# Nanobody contacts on a helical face of an RxLR effector candidate

The binder covers a largely helical surface, edged by loops, on an RxLR effector candidate protein from Peronosporaceae. All structures and binding outcomes here are computed predictions, not assay results.

Target sequence: MYLAPGVDSPIQRNVQQAKSYLEKACDANFAPACHNLAVMYKKGDNGVPKDEAKYEEYCAKTKKLVEQAGGMSSIKST

Starting nanobody sequence: QVQLVESGGGLVQAGGSLRLSCAASGYTSSLFFDGWYRQAPGKERELVAGIFIDDGRTYYADSVKGRFTISRDNAKNTVYLQMNSLKPEDTAVYYCAAMSYYSGNRFYWGQGTQVTVSS

The predicted pose of the binder on its target:
Amino acid sequence: MYLAPGVDSPIQRNVQQAKSYLEKACDANFAPACHNLAVMYKKGDNGVPKDEAKYEEYCAKTKKLVEQAGGMSSIKST
Amino acid sequence: QVQLVESGGGLVQAGGSLRLSCAASGYTSSLFFDGWYRQAPGKERELVAGIFIDDGRTYYADSVKGRFTISRDNAKNTVYLQMNSLKPEDTAVYYCAAMSYYSGNRFYWGQGTQVTVSS
Repeated sequence: MYLAPGVDSPIQRNVQQAKSYLEKACDANFAPACHNLAVMYKKGDNGVPKDEAKYEEYCAKTKKLVEQAGGMSSIKST
Repeated sequence: QVQLVESGGGLVQAGGSLRLSCAASGYTSSLFFDGWYRQAPGKERELVAGIFIDDGRTYYADSVKGRFTISRDNAKNTVYLQMNSLKPEDTAVYYCAAMSYYSGNRFYWGQGTQVTVSS
């Protein structure tokens, strides 16, 4: 008799909680969170599979956020 | 907290080269991005070049691509901007900038160094 592999293991739940917080912070335009998500998807660490598309998405968002933080806001919105 | 100190600015003839340095001190292990910004009179401050510390990705403005190279010496916590084929349009105050995981999308800034390119 053995325990079924659980999606609720404390280690995997902690990783998913950390990822969830980073996703919320990146959605709120916090550049370091977007950077951490990009790195996470590049490495495929702690039960998070590699995902090249998400890596590139979060890289692009991080770049935009750092550009904006150091310069005057652009009026070029659409 | 992080302190940034630039050096290497000055007056140079068009076509010449300069190398800017920016040494970081303090809580430098918290940094994830280093950049060089510039501001010419009457213009907005713009990102010229940037480097992400973890993976070494670089960014260049189109106006400097092929002429400027950003690099970082991680052991010295120092970022460099090699500026070649300088044009009068590159005349500006150049600022070193660093963003930490804890700075809330705000940069730490150096004092700025003047680069003047005469024709």

Numbering runs sequentially along each chain, without an antibody scheme. Initially, the binder's CDR2 loop lies over target His35, Cys59, Thr62 and Lys63, while CDR1 meets target Pro32 and Val66. CDR3 reaches from target Asn29 to Ala69, and the framework covers target Gly70. Each mutant is built from and compared with the working design, the best so far.

## CDR3 and neighbouring loops

The F32W/N105W mutant is predicted to bind worse than the start. Binder Phe32 originally rests against target Ala31, Pro32 and His35, and binder Asn105 hydrogen-bonds to the target backbone at Asn29 and Ala31. The mutant cannot be placed reliably, so crowding by the tryptophans is only a guess.

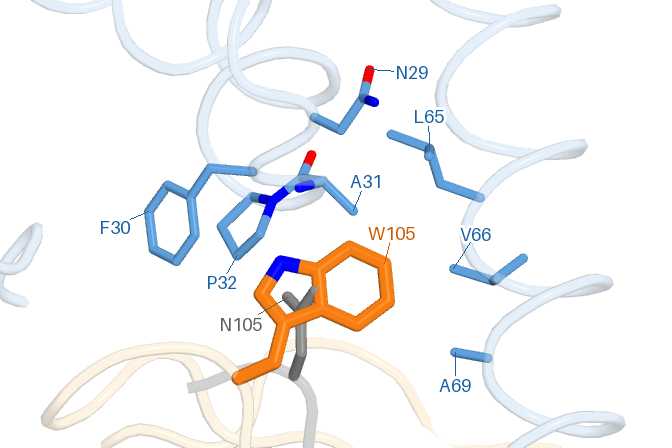
N105W near target Asn29, Phe30 and Ala31, with the old side chain gray, the new one orange and target residues blue. The close-ups each come from a single predicted structure, whose polar contacts are dashed; the text counts only contacts that most of the models share.

R57L/G104S/N105G is a predicted setback. Binder residue 57 moves from target Cys59 to His35, while residue 104 still only grazes target Phe30. Binder Gly105 lacks the amide that bonded to the target backbone, a plausible cost, although contacts with target His35 and Met72 also disappear elsewhere.

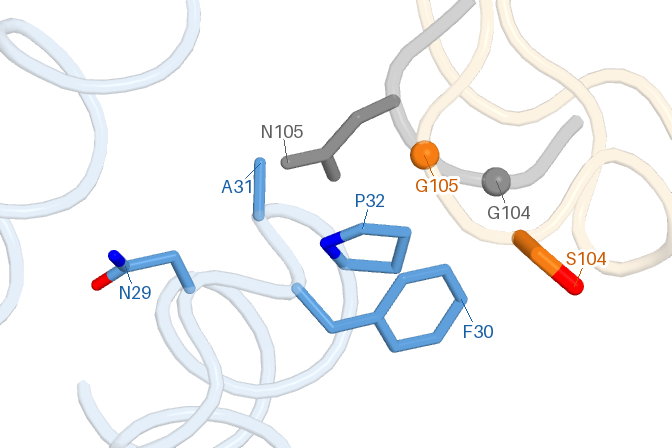
N105G and G104S beside target Asn29, Phe30 and Ala31.

With F32Y, D55N and Y101F in the binder, modelled affinity falls. Binder Tyr32 keeps only target Pro32, Phe101 leaves target Asn36 for Phe30 and Pro32, and Asn55 remains peripheral. New contacts elsewhere, including a hydrogen bond from binder Arg57 to target Tyr55, apparently do not compensate.

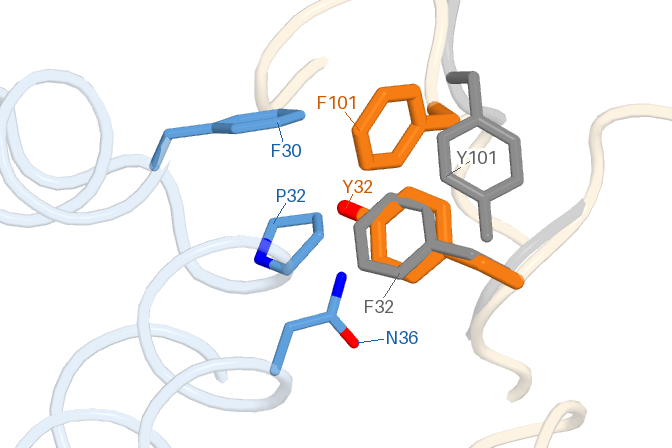
F32Y and Y101F near target Phe30, Pro32 and Asn36, with the old binder overlaid on the new pose.

R57K/S103T/F107R is predicted to help binding and becomes the working design. Binder residue 57 leaves target Cys59 to lie against His35 and hydrogen-bond to Tyr55. Binder residue 107 trades packing on target Ala69 and Gly70 for a bond to the Val66 backbone, while residue 103 stays unengaged. The binder repositions, adding bonds from its Asp55 to target His35 and from its Tyr60 backbone to target Lys63. These polar contacts may explain the gain, but no mutation is isolated.

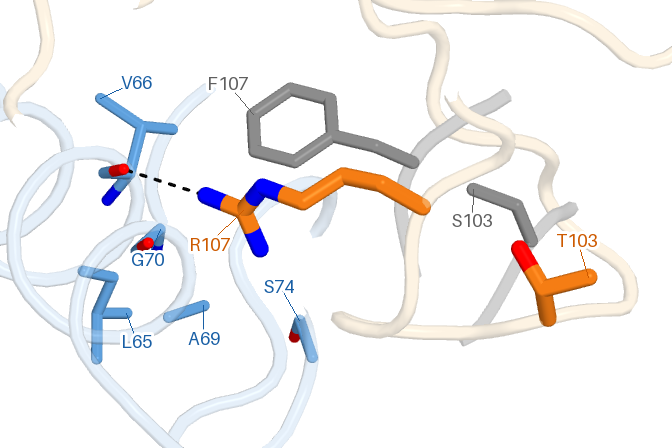
F107R and S103T, with target Val66, Ala69 and Gly70.

F32Y/D55A/G104M gives a computed loss in affinity. Binder residue 32 keeps target Pro32, and Met104 settles against target Phe30, which glycine only brushed. Binder Ala55 cannot make the aspartate's hydrogen bond to target His35, which may outweigh the added packing.

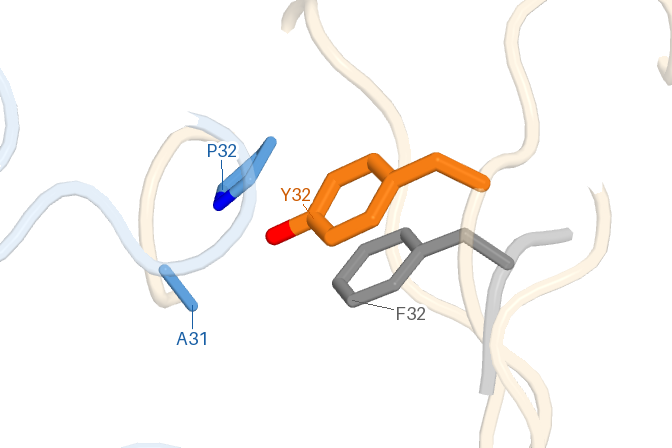
F32Y beside target Ala31 and Pro32.

The F32Y/R107S mutant is expected to bind better, and both mutations carry forward. Binder Tyr32 stays on target Pro32, while Ser107 gives up the bond to target Val66 and merely skims Ala69. In the altered pose, binder Met99 gains target Ala69, but binder Asn105 loses its backbone bonds. The contacts do not readily explain the improvement.

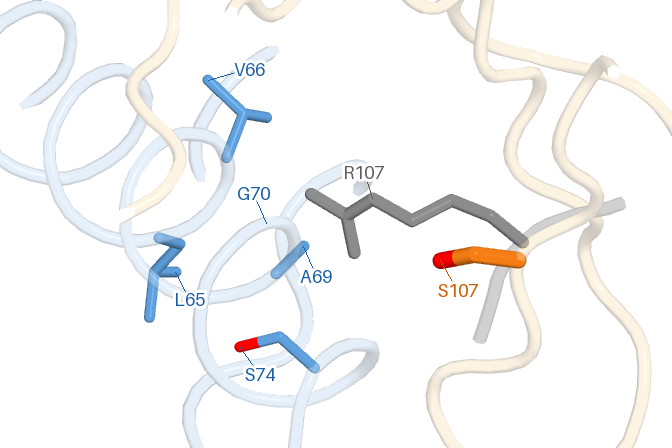
R107S near target Val66, Ala69 and Gly70.

## CDR2 and the helices around target His35

Y59E/N105Y is a large predicted setback. The binder's Tyr59 ring spans target Cys59, Thr62 and Lys63, whereas glutamate retains only Lys63. Binder residue 105 loses its faint contact with target Met72, the pose moves, and binder Lys57 releases target Tyr55. Broad ring packing may suit this patch better than a charge opposite the lysine.

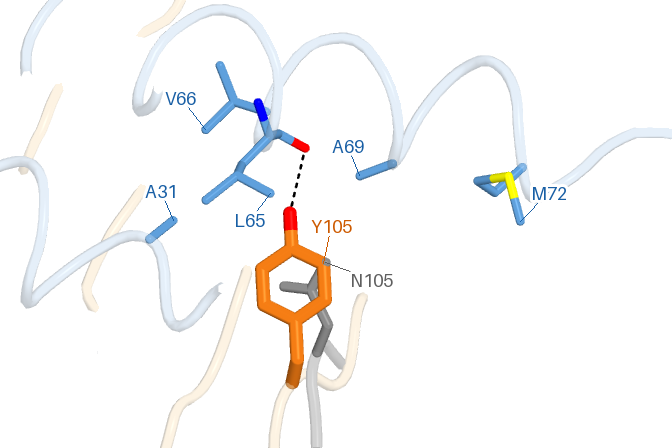
N105Y, with target Ala31, Ala69 and Met72.

When Y32F and K57G enter the binder, predicted affinity falls sharply. Binder Phe32 adds target Ala31 to Pro32, but Gly57 has no side chain to reach target His35 or Tyr55. As the binder shifts, its Tyr59 also leaves target Cys59 and Thr62. Since earlier working designs contain Phe32, the missing lysine is the likelier cause.

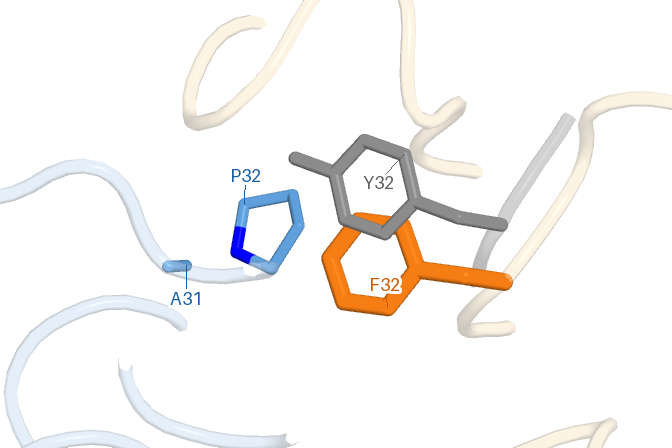
Y32F beside target Ala31 and Pro32.

F52L/D54Y/Y101W seems to hurt modelled binding severely. Binder Leu52 keeps target His35 but loses Thr62. Binder Tyr54 abandons the aspartate's bond to target His35 and only grazes Ser9 and Gln12, while binder residue 101 moves from target Pro32 to Phe30. The displaced binder also loses bonds to target Tyr55 and Lys63, suggesting that the contacts around CDR2 are interdependent.

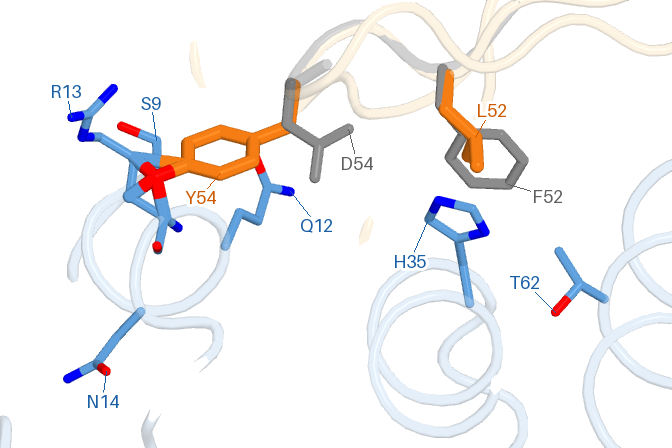
D54Y and F52L with target Ser9, Gln12, His35 and Thr62, the old binder overlaid on the new pose.

F52L/D55E brings a large computed loss in affinity. Binder Leu52 again misses target Thr62, and Glu55 rests on target His35 without the aspartate's hydrogen bond. The pose changes, and binder Asp54 and Lys57 lose their bonds too. Leucine may be too small to bridge the helices as phenylalanine does.

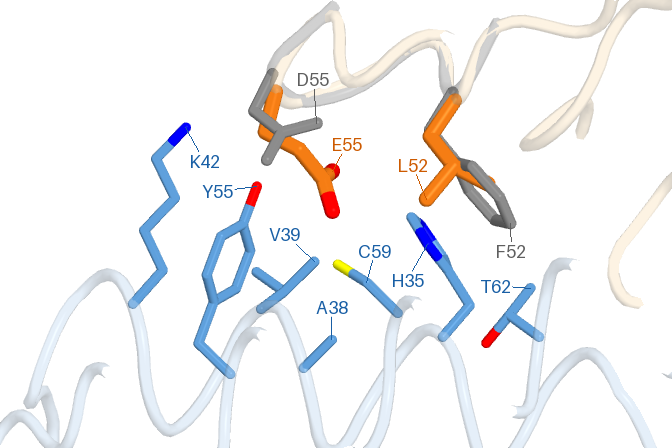
F52L and D55E with target His35, Tyr55 and Thr62, the old binder overlaid on the new pose.

## The nonpolar patch at target Pro32, Val66 and Ala69

The Y32I/F33D/M99W mutant is predicted to bind far worse. Beforehand, binder Tyr32 covers target Pro32, Phe33 covers target Val66, and Met99 meets target Val66 and Ala69. No dependable structure emerges, though burying a charge or a bulky tryptophan against this patch could be costly.

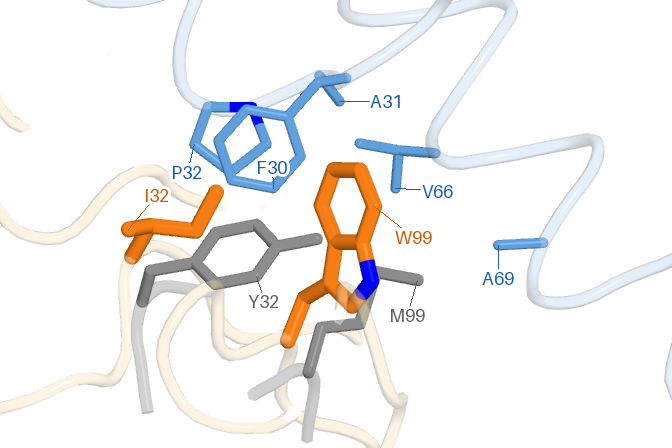
M99W and Y32I, with target Pro32, Val66 and Ala69.

Y32I/Y101I/S107L is a predicted improvement and becomes the working design. Both isoleucines keep the tyrosines' contact with target Pro32, and binder Leu107 packs against target Ala69, which serine hardly reached. Binder Met99 moves from target Ala69 to Pro32, and binder Arg45 and Asn105 gain bonds to the target backbone at Gly70 and Asn29, respectively. Branched aliphatic side chains appear to fit these small nonpolar residues.

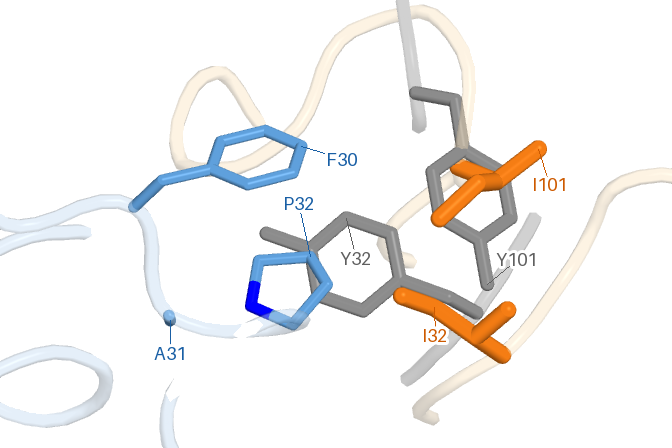
Y101I and Y32I around target Phe30, Ala31 and Pro32.

## The CDR2 face and the CDR3 edge

With F52Y and K57Y, modelled affinity drops steeply. Binder Tyr52 preserves packing on target His35 and Thr62, but Tyr57 lies against target His35 instead of bonding to Tyr55. Target His35 also exchanges its hydrogen bond with binder Asp54 for one with binder Tyr59. The added ring and hydroxyls may disturb the polar arrangement here.

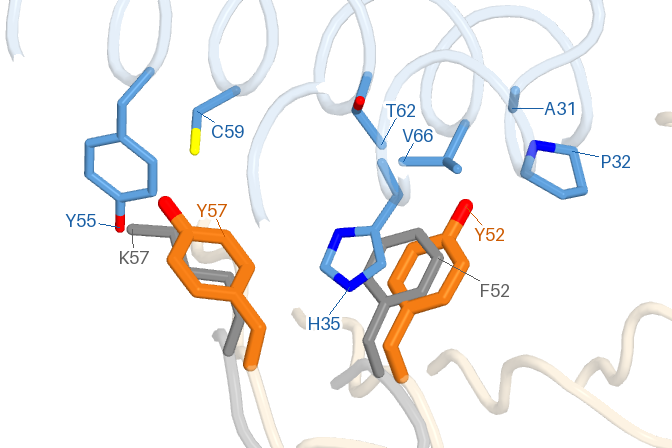
F52Y and K57Y near target His35, Tyr55 and Thr62.

D55W/N105H/Y108M is expected to hurt binding. Binder residue 55, previously marginal, now packs against target Val39 and Lys43, while residue 108 remains unengaged. Binder His105 keeps the backbone bond to target Asn29 but not Ala31, and Ile101 slips off target Pro32. Those losses may outweigh the tryptophan's contacts.

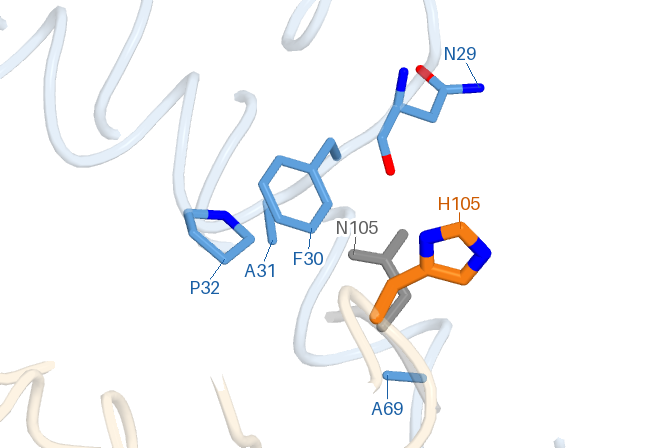
N105H beside target Asn29, Phe30 and Ala31.

F52M/K57V/Y59F gives a computed loss in affinity. Binder Met52 retains target His35 without Thr62, Val57 cannot bond to target Tyr55, and Phe59 holds target Thr62 and Lys63 without Cys59. Each mutation removes a contact, so the cost may be shared.

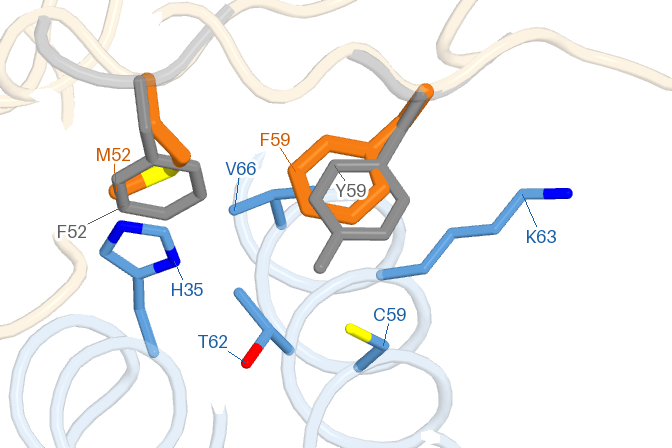
Y59F and F52M near target His35, Cys59, Thr62 and Lys63.

The D55E/Y59F/L107F mutant is predicted to bind far worse. Binder Glu55 remains marginal, Phe59 trades target Cys59 and Thr62 for Val66, and Phe107 extends from target Ala69 to Val66 and Gly70. Binder Tyr60 loses its backbone bond to target Lys63, and Ile101 leaves target Pro32. With packing also gained, the contacts only partly explain so large a decline.

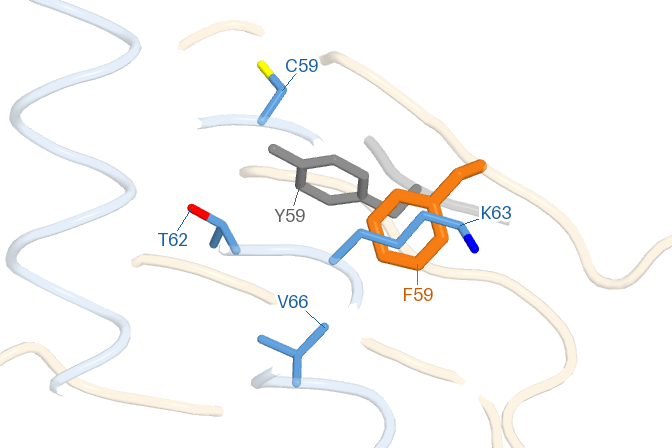
Y59F among target Cys59, Thr62, Lys63 and Val66.

## The complete interface

The best design carries F32I, R57K, Y101I, S103T and F107L. It is predicted to bind far better than the start, with a confidently modelled interface.

Final sequence: QVQLVESGGGLVQAGGSLRLSCAASGYTSSLIFDGWYRQAPGKERELVAGIFIDDGKTYYADSVKGRFTISRDNAKNTVYLQMNSLKPEDTAVYYCAAMSIYTGNRLYWGQGTQVTVSS

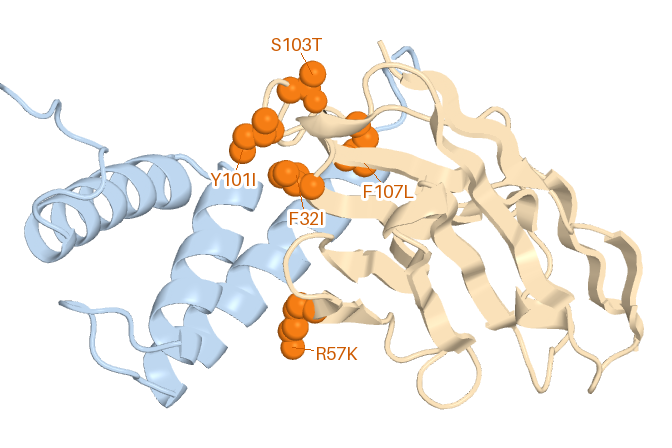
The final complex, with the target pale blue, the binder pale orange and side chains that differ from the start as orange spheres.

Because mutations come in groups, individual preferences are inferences. In CDR2, the predictions favor binder Phe52 across target His35 and Thr62, Asp54 bonded to target His35, Lys57 bonded to target Tyr55, and Tyr59 over target Cys59, Thr62 and Lys63.

On the nonpolar patch, they favor binder Ile32, Met99 and Ile101 around target Pro32, Phe33 on target Val66, and Leu107 on target Ala69. The target backbone offers hydrogen bonds to binder Asn105 and to framework Tyr37 and Arg45.

The predictions disfavor combinations that replace binder Phe52, Lys57 or Tyr59, even with similar residues, or that put a charge at binder position 33 or tryptophans into the loops. Added packing at the rim does not appear to repay lost hydrogen bonds.